# Tuning a nanobody against a ferritin-like domain

A proline sits just past the end of a helix, in a loop flanked by charged side chains. It marks the site considered here, on a ferritin-like domain-containing protein from a Myxococcales bacterium. The binder is a nanobody of 114 residues.

Target sequence: MALFSSLKQVWHDELASHPDTHAWVLSLYRAGEFHPQTVDDYFPTAAADDPELRERLRAHRADEARHVALYDHAIAKLGQETETFTGADVFNCVIRSETPVDLATGRLDSPDGRAERVAHFLAHAHFLESRVARSLELHLEASTRARRSHVAKVVASVYADELKHVSYTLEGVRHLLPRARAEAVLALHREGEARANLAFSARQVRHFLDRFGSRPSLPNRALFLAARSMMELAHEAL

Starting nanobody: QVQLVESGGGLVQAEGSLRLSCLVSGDISDVYILGWYRQAPGKQREFVARINSRGRTFYADSVRGRFTISKDNSKKTLYLQMGSLQPEDTAVYYCRLDQGDSYWGQGTQVTVSS

Predicted complex (target, then binder):
Amino acid sequence: MALFSSLKQVWHDELASHPDTHAWVLSLYRAGEFHPQTVDDYFPTAAADDPELRERLRAHRADEARHVALYDHAIAKLGQETETFTGADVFNCVIRSETPVDLATGRLDSPDGRAERVAHFLAHAHFLESRVARSLELHLEASTRARRSHVAKVVASVYADELKHVSYTLEGVRHLLPRARAEAVLALHREGEARANLAFSARQVRHFLDRFGSRPSLPNRALFLAARSMMELAHEAL
Amino acid sequence: QVQLVESGGGLVQAEGSLRLSCLVSGDISDVYILGWYRQAPGKQREFVARINSRGRTFYADSVRGRFTISKDNSKKTLYLQMGSLQPEDTAVYYCRLDQGDSYWGQGTQVTVSS
């Protein structure tokens, strides 16, 4: 909706408005890039039979490691310290908890089992990074408006890489699986990401208001409270 | 730092019931997945059922309607109630915690005689 789009931009403008709120959200973005580096077989490279796809998975993982360093540098440039997050404050973890997928027991002894394992990862990554790309687009605008050119350059660089990941991941699911199965896997992960986004976004707005609630104007504070409540109700309905 | 200990396995007749338990010790995240997996002799380990931190459950098609996963947060215990057991349910059953890192129990044997 247009109202929610305007609210999302107001939200990102508020996040970028002070060095400490800016570093907090950059630390949240960083956590999503860092988490995959801490989980064995997050990128299922060994299950990818196609050498070109295997190399794209490696390059994708390398991009995420580089993004962590980029966020660390941007946060340091703000004169702030990186904050680390775990559990419900890591969007990837919330998505996994909301998505009925078994990544641990794929049938890796057959080509079909390996293809299923890789397709589930690619579908997961596709919707996660599609959401992140939308957020980074708004955050780039907010960082530019706040005249934080160093942060804007980092966000723009990460955003460009996310668009590449969004494209190849979707193509990969549709290449690996028969059409009906590919669409079923995509639907499963789309629904899991949607549920997770409501829960995660409501949680992060709550944390923001608890820590930084005196920063926004009274009208903006009221808007953020209303948005959090709406997302909580929508999540409970799902 | 996290340990999972399964119990409740044993020998049971076909059409019988069995309840597995998994005691979880250590630091548990506020967002996690607990699950049951099984491995029959000569086969790959397969998913049976899982429950997330909010209590949402998921089942493999082969056990849907016969098995029920649940948890007791106060006892830090995961359960699997298995009903209408068949010989093909014979396997070692493993408990798993996924909270970013993945932890496995050592397994408990379930044998279903015909």
């Amino acid at each position: 909706m247009a109202l929610f789009s305007s609210l999302k931009q107001v939200w990102h403008d508020e996040l970028a408005s002070h060095p400490d709120t800016h570093a907090w959200v950059l630390s949240l973005y960083r956590a999503g890039e860092f988490h995959p580096q801490t989980v064995d077989d997050y990128f299922p490279t060994a299950a990818a039979d196609d050498p070109e796809l295997r190399e794209r998975l490696r390059a994708h993982r390398a991009d995420e490691a580089r993004h962590v360093a980029l966020y660390d540098h941007a946060i340091a440039k703000l004169g702030q310290e990186t904050e680390t997050f775990t559990g419900a404050d890591v969007f990837n973890c919330v998505i996994r908890s909301e998505t009925p997928v078994d990544l641990a027991t794929g049938r890796l002894d057959s080509p079909d089992g390996r293809a299923e394992r890789v397709a589930h990862f690619l579908a997961h990554a596709h919707f996660l990074e599609s959401r992140v790309a939308r957020s980074l687009e708004l955050h780039l605008e907010a960082s530019t408006r706040a005249r934080r050119s160093h942060v804007a350059k980092v966000v723009a660089s990460v955003y460009a890489d996310e668009l590449k990941h969004v494209s190849y991941t979707l193509e990969g699911v549709r290449h690996l699986l028969p059409r009906a199965r590919a669409e079923a896997v995509l639907a499963l992960h789309r629904e899991g990401e949607a549920r997770a986004n409501l829960a995660f976004s409501a949680r992060q707005v709550r944390h923001f208001l608890d820590r930084f609630g005196s920063r926004p104007s009274l009208p903006n504070r009221a808007l953020f409270l209303a948005a959090r409540s709406m997302m909580e109700l929508a999540h409970e309905a799902l | 730092q996290v340990q999972l200990v399964e119990s409740g396995g044993g020998l049971v007749q076909a059409e019988g019931s069995l309840r597995l338990s998994c005691l979880v010790s250590g630091d548990i995240s506020d967002v996690y997945i607990l699950g049951w997996y099984r491995q029959a002799p000569g086969k790959q380990r397969e998913f049976v059922a899982r429950i997330n931190s909010r209590g949402r459950t998921f089942y493999a098609d082969s056990v849907r309607g016969r098995f029920t996963i649940s948890k007791d947060n106060s006892k830090k215990t995961l359960y699997l109630q298995m009903g209408s057991l068949q010989p093909e349910d014979t396997a070692v059953y493993y408990c798993r915690l996924d909270q970013g890192d993945s932890y496995w129990g050592q397994g408990t044997q379930v044998t279903v005689s015909s």

Positions are numbered sequentially along each chain, without an antibody numbering scheme. Every structure and every change in binding described here is computed, not measured.

At the start, the nanobody's CDR2 loop lies along target residues 96 to 101, including that proline, P100. CDR1 reaches target G87, A88, R96, S97 and R203, while the framework and CDR3 meet target D102 and A104. Both chains have an R96, so watch which is meant. Each mutant is made from the baseline, the best design so far, and compared with it.

Mutant 1. Changing D to N at position 98, in CDR3, is predicted to loosen binding. Binder D98 forms a salt bridge with target R96. Asparagine has nearly the same shape but no charge, so the loss of that attraction is the natural explanation. The mutant cannot be placed confidently on the target, which leaves its new contacts unknown.

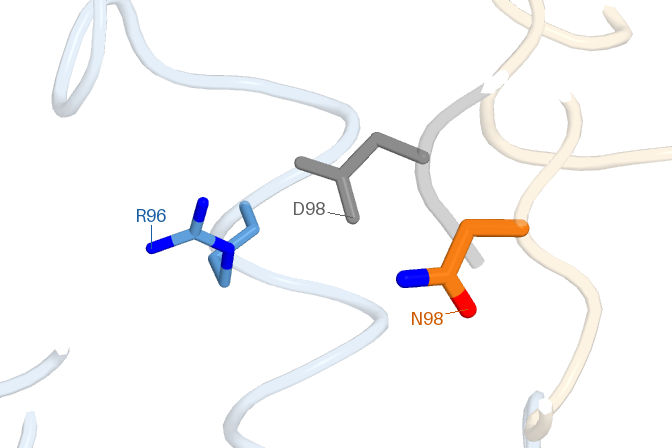
D to N at position 98 beside target R96, with the old side chain gray, the new one orange and target residues blue. Dashes in these pictures mark polar contacts in a single prediction; the text goes by what most predictions agree on, which may be fewer bonds.

Mutant 2. With Y to H at position 32, in CDR1, the nanobody shows poorer predicted binding. Binder Y32 only grazes target S97, and no reliable pose emerges for the histidine. So little contact does not explain the loss, though the tyrosine may help shape its own loop.

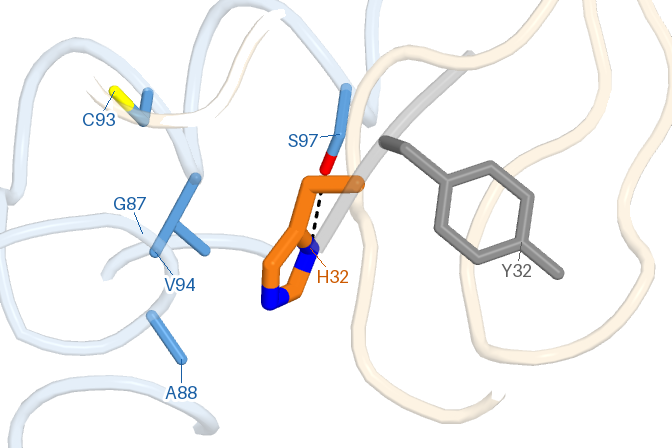
Y to H at position 32, with target G87, A88, C93, V94 and S97.

Mutant 3. The expected effect of I to Q at position 33 is that binding gets weaker. This CDR1 isoleucine rests against target R96 and S97. The mutant's placement is uncertain, but a flexible, polar glutamine is plausibly a poor substitute for a compact hydrophobic side chain.

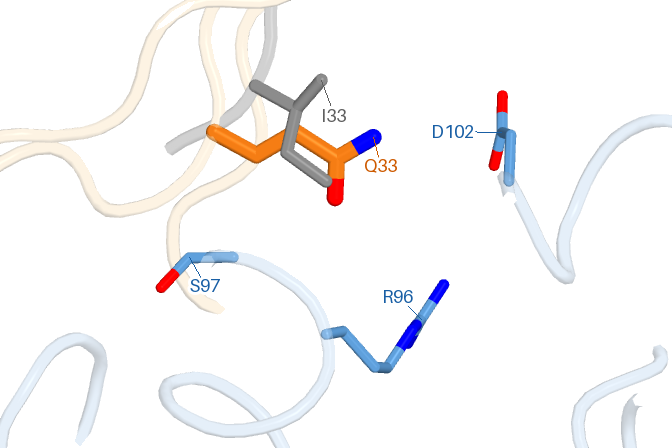
I to Q at position 33, with target R96, S97 and D102.

Mutant 4. One would expect N to Y at position 52, in CDR2, to make the nanobody bind far more weakly than the baseline. Binder N52 sits against target S97 and hydrogen-bonds to its backbone. A short amide suits such a close approach, and a tyrosine ring may simply not fit. The model finds no convincing arrangement for the mutant.

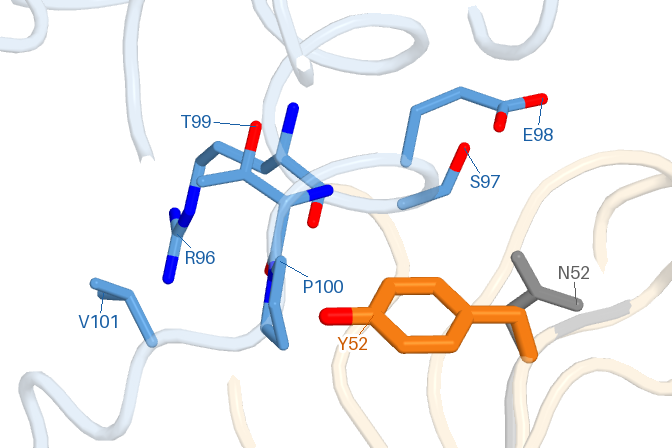
N to Y at position 52, with the mutant laid onto the baseline pose beside target residues 96 to 101.

Mutant 5. For H in place of N at position 52, the predicted result is a large loss of binding, again without a dependable pose. Histidine can donate hydrogen bonds, but it is bulkier than asparagine and points them differently. Together, the two rings suggest that size and geometry matter next to target S97.

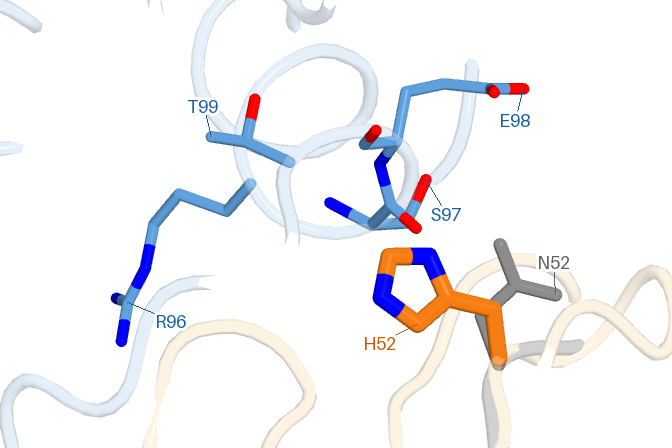
N to H at position 52, with the mutant laid onto the baseline pose beside target R96, S97, E98 and T99.

Mutant 6. Changing R to F at position 96, in CDR3, is predicted to make binding looser. Binder R96 leans on target A104 and lies near target R96. Phenylalanine removes that like-charge pairing, yet the complex can no longer be modelled with confidence. The arginine may contribute more than any repulsion costs, perhaps because acidic target D102 is nearby.

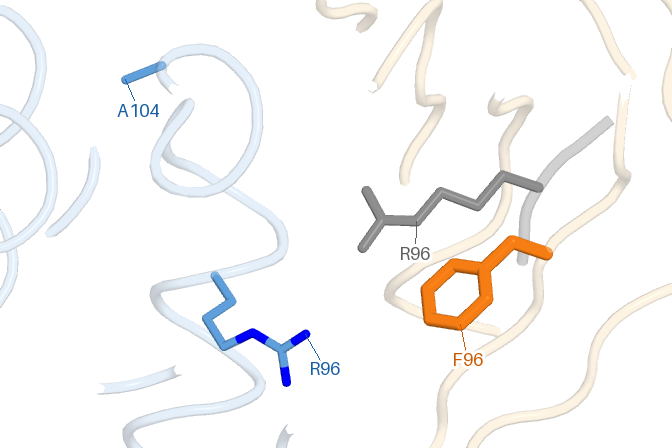
R to F at position 96, with target R96 and A104.

Mutant 7. The mutant with S to G at position 29, in CDR1, shows better predicted binding. Binder S29 merely brushes target G87, and the glycine makes no steady contact. The changes lie elsewhere: binder Q44 now rests on target L108, binder R50 adds a hydrogen bond to the backbone of target S97, and binder Q99 makes a backbone-to-backbone bond with target G87. Binder Y37 loses touch with target T105. Glycine's backbone freedom may let the nanobody settle differently. This mutant becomes the baseline.

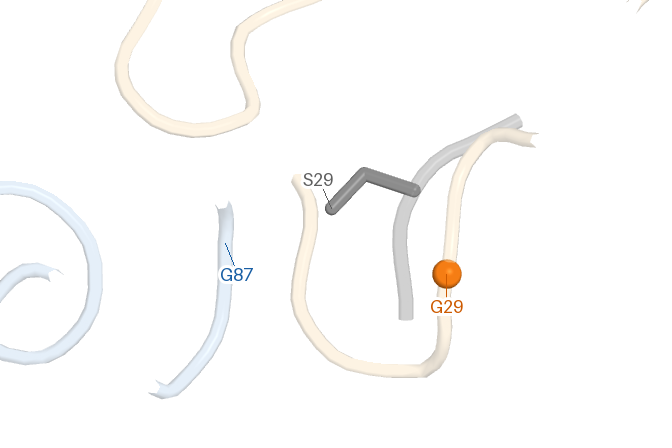
S to G at position 29, with target G87.

Mutant 8. The predicted effect of R to G at position 54, in CDR2, is that binding gets much weaker. Binder R54 forms a salt bridge with target E98. Glycine removes both the charge and the reach, either of which could matter, and the mutant has no well-defined position on the target.

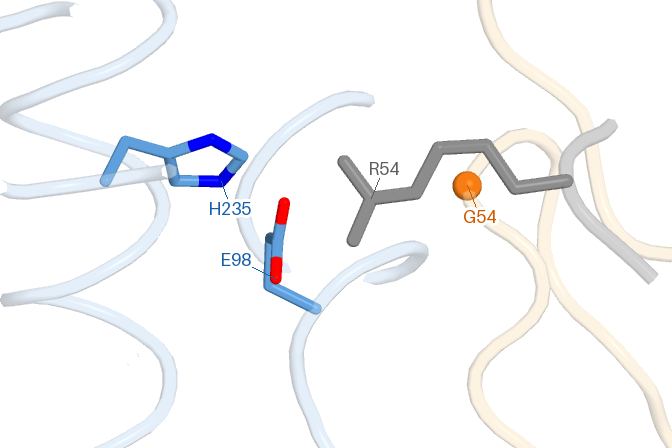
R to G at position 54, with target E98 and H235.

Mutant 9. One would expect Y to R at position 32 to make the nanobody bind far more weakly. The tyrosine still has only a glancing contact with target S97, and the arginine yields no trustworthy pose. As with histidine, the contacts offer no explanation, though both results fit a supporting role for tyrosine within CDR1.

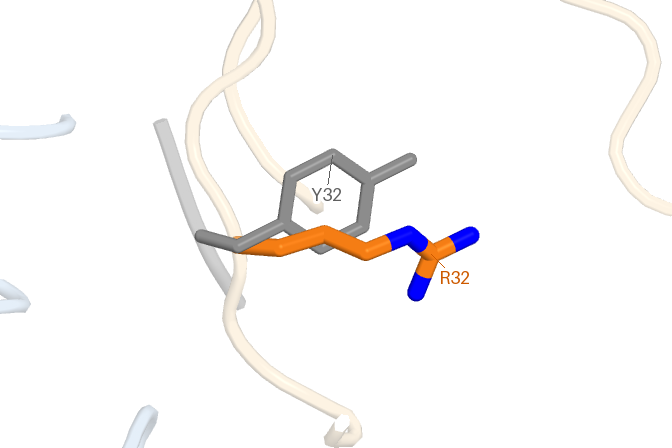
Y to R at position 32, with no target residue close enough to be drawn.

Mutant 10. For R to A at position 54, binding is computed to fall far below the baseline, and the pose is unresolved. Alanine cannot reproduce the salt bridge with target E98. It is also less flexible than glycine, so the shared loss points to the missing side chain more than to a floppy loop.

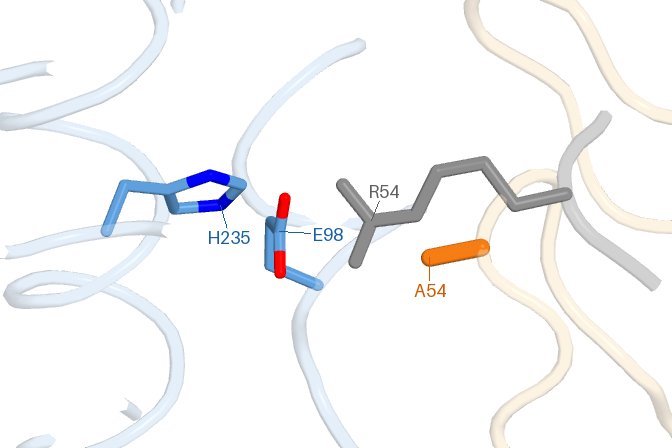
R to A at position 54, with target E98 and H235.

Mutant 11. Changing F to H at position 58, in CDR2, is predicted to make binding much tighter. Binder F58 lies against target P100 and V101. Histidine keeps that packing and adds a hydrogen bond to the backbone of P100, which phenylalanine cannot offer. Binder Y32 also gains a bond from its backbone to target S97, while binder R54 and R56 bond to the backbones of target H235 and L238, respectively. Two bonds disappear: binder Q99 to target G87, and binder D101 to target H35. A ring that both packs and bonds plausibly seats CDR2 better. The new baseline carries both G29 and H58.

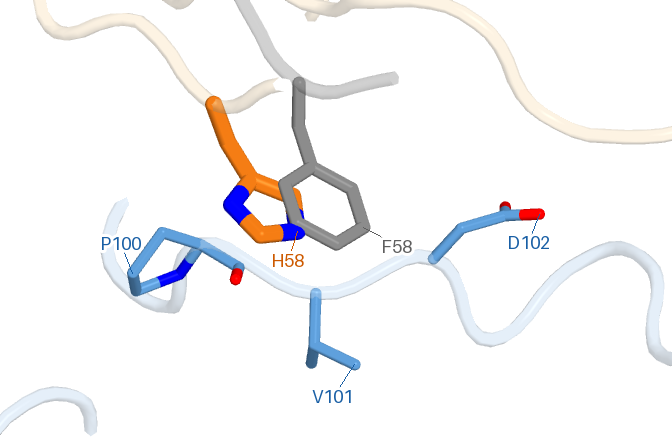
F to H at position 58, with target P100, V101 and D102.

Mutant 12. With R to Q at position 50, in CDR2, the nanobody shows far poorer predicted binding. Binder R50 hydrogen-bonds to the backbone of target R96, S97, T99 and V101, where carbonyls at a helix end suit a positive, multi-pronged donor. The shorter, neutral glutamine only skims target T99, P100 and V101. Binder Y32, I33 and F47 also lose contacts with target S97, R96 and D102, respectively, suggesting that the arginine holds its neighbours in place.

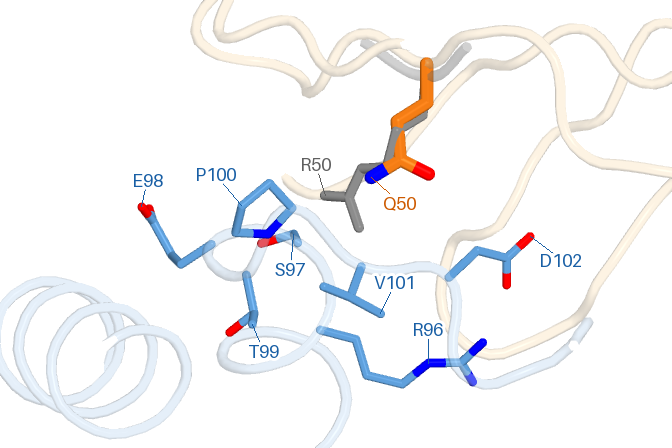
R to Q at position 50, with target residues 96 to 102.

Mutant 13. The expected effect of R to N at position 56, in CDR2, is that binding gets much weaker. Binder R56 lies near positively charged target R195, but also hydrogen-bonds to the backbone of L238, the target's last residue. Asparagine may be too short to reach it, although no firm pose is available to check.

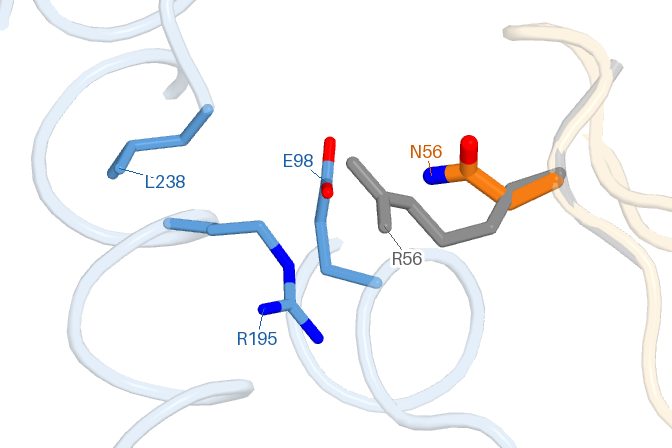
R to N at position 56, with the mutant laid onto the baseline pose beside target E98, R195 and L238.

Mutant 14. One would expect R to D at position 50 to leave the nanobody binding far more weakly. Aspartate cannot donate arginine's hydrogen bonds, and it would bring negative charge toward the target's backbone carbonyls. The mutant finds no credible placement, consistent with the loss of an anchor.

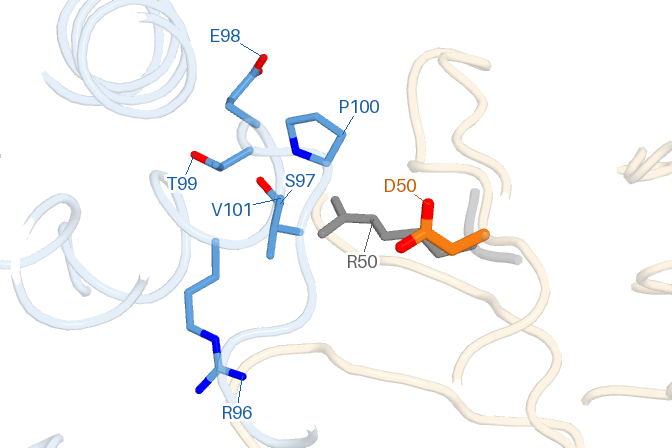
R to D at position 50, with target residues 96 to 101.

Mutant 15. For R to Y at position 56, the predicted result is a large loss relative to the baseline. The nanobody adopts a different pose, with the tyrosine against target T99 and P100 and no longer bonded to L238. As with asparagine, relieving the like charge near target R195 apparently does not repay what the arginine provides.

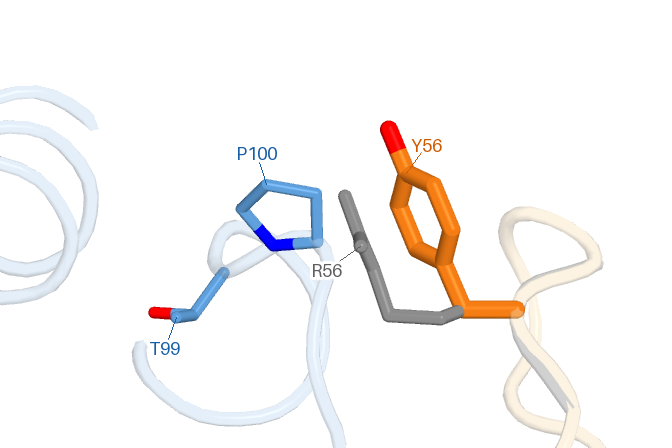
R to Y at position 56, with the old binder laid onto the new pose beside target T99 and P100.

Mutant 16. Changing R to Y at position 54 is predicted to loosen binding. In this baseline, the arginine pairs with target E98, rests on H235 and bonds to both its side chain and backbone. Tyrosine trades those polar links for packing against target V94, E98, A199 and H235. Binder V31 and R50 gain some packing, but Y32 loses its bond to target S97, and I33 and R50 lose contacts with target R96. The drop is milder than for glycine or alanine, albeit from a different baseline, so bulk may partly compensate for the missing charge.

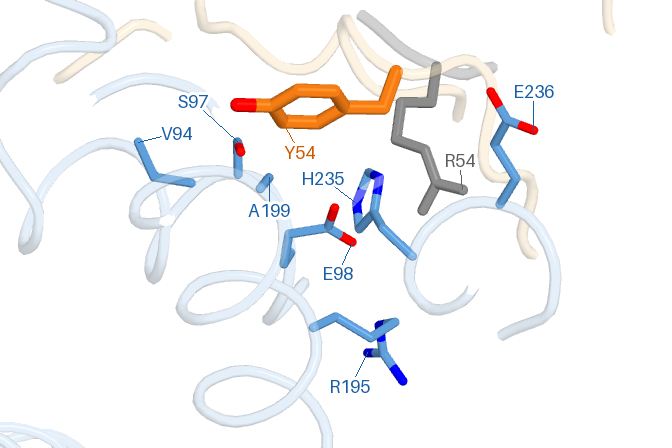
R to Y at position 54, with target V94, S97, E98, R195, A199, H235 and E236.

Mutant 17. The mutant with R to A at position 50 shows much poorer predicted binding. Alanine makes none of the backbone bonds and scarcely reaches target P100. The pose shifts, bringing binder V31 onto target G87 and binder I33 onto target P100, while binder Y32, I33 and F47 lose the same contacts as in the glutamine mutant. All three replacements suggest that this site needs arginine's reach and hydrogen bonding.

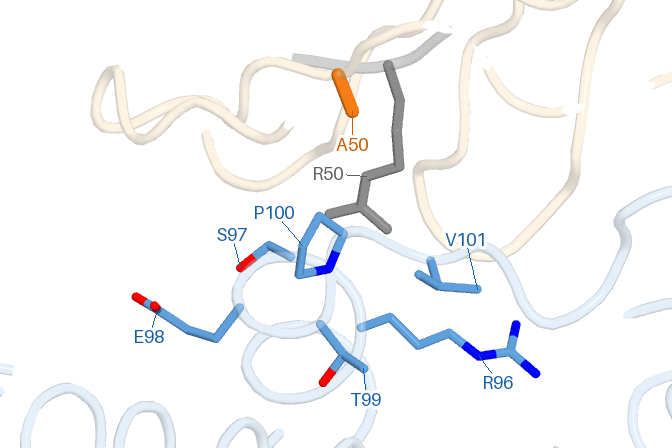
R to A at position 50, with target residues 96 to 101.

The best design overall is mutant 11, which combines S to G at position 29 with F to H at position 58. It is predicted to bind far better than the starting nanobody, with moderate confidence in the modelled interface.

Final nanobody: QVQLVESGGGLVQAEGSLRLSCLVSGDIGDVYILGWYRQAPGKQREFVARINSRGRTHYADSVRGRFTISKDNSKKTLYLQMGSLQPEDTAVYYCRLDQGDSYWGQGTQVTVSS

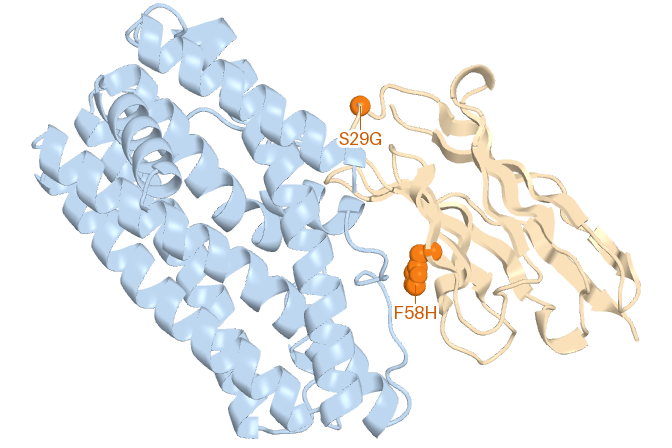
The whole final complex, with the target pale blue, the binder pale orange and the side chains that differ from the start as orange spheres.

Against this target, the predictions favor a binder that hydrogen-bonds to the exposed backbone of target residues 96 to 101. CDR2 carries that job, with a long, positive donor at position 50, a small amide at 52, and a ring at 58 that can both pack and bond at target P100. Arginines at binder positions 54 and 56 extend the interface to target E98, H235 and L238.

Around this core, the predictions favor glycine at binder position 29, tyrosine at 32, a compact hydrophobic residue at 33 and an acid at 98 facing target R96. Binder R96 is also worth keeping, and in the final model it forms a salt bridge with target D102. The changes to avoid are shortening or neutralizing the CDR2 arginines, crowding position 52 with a ring, and replacing a residue merely because it makes little contact or sits near a like charge.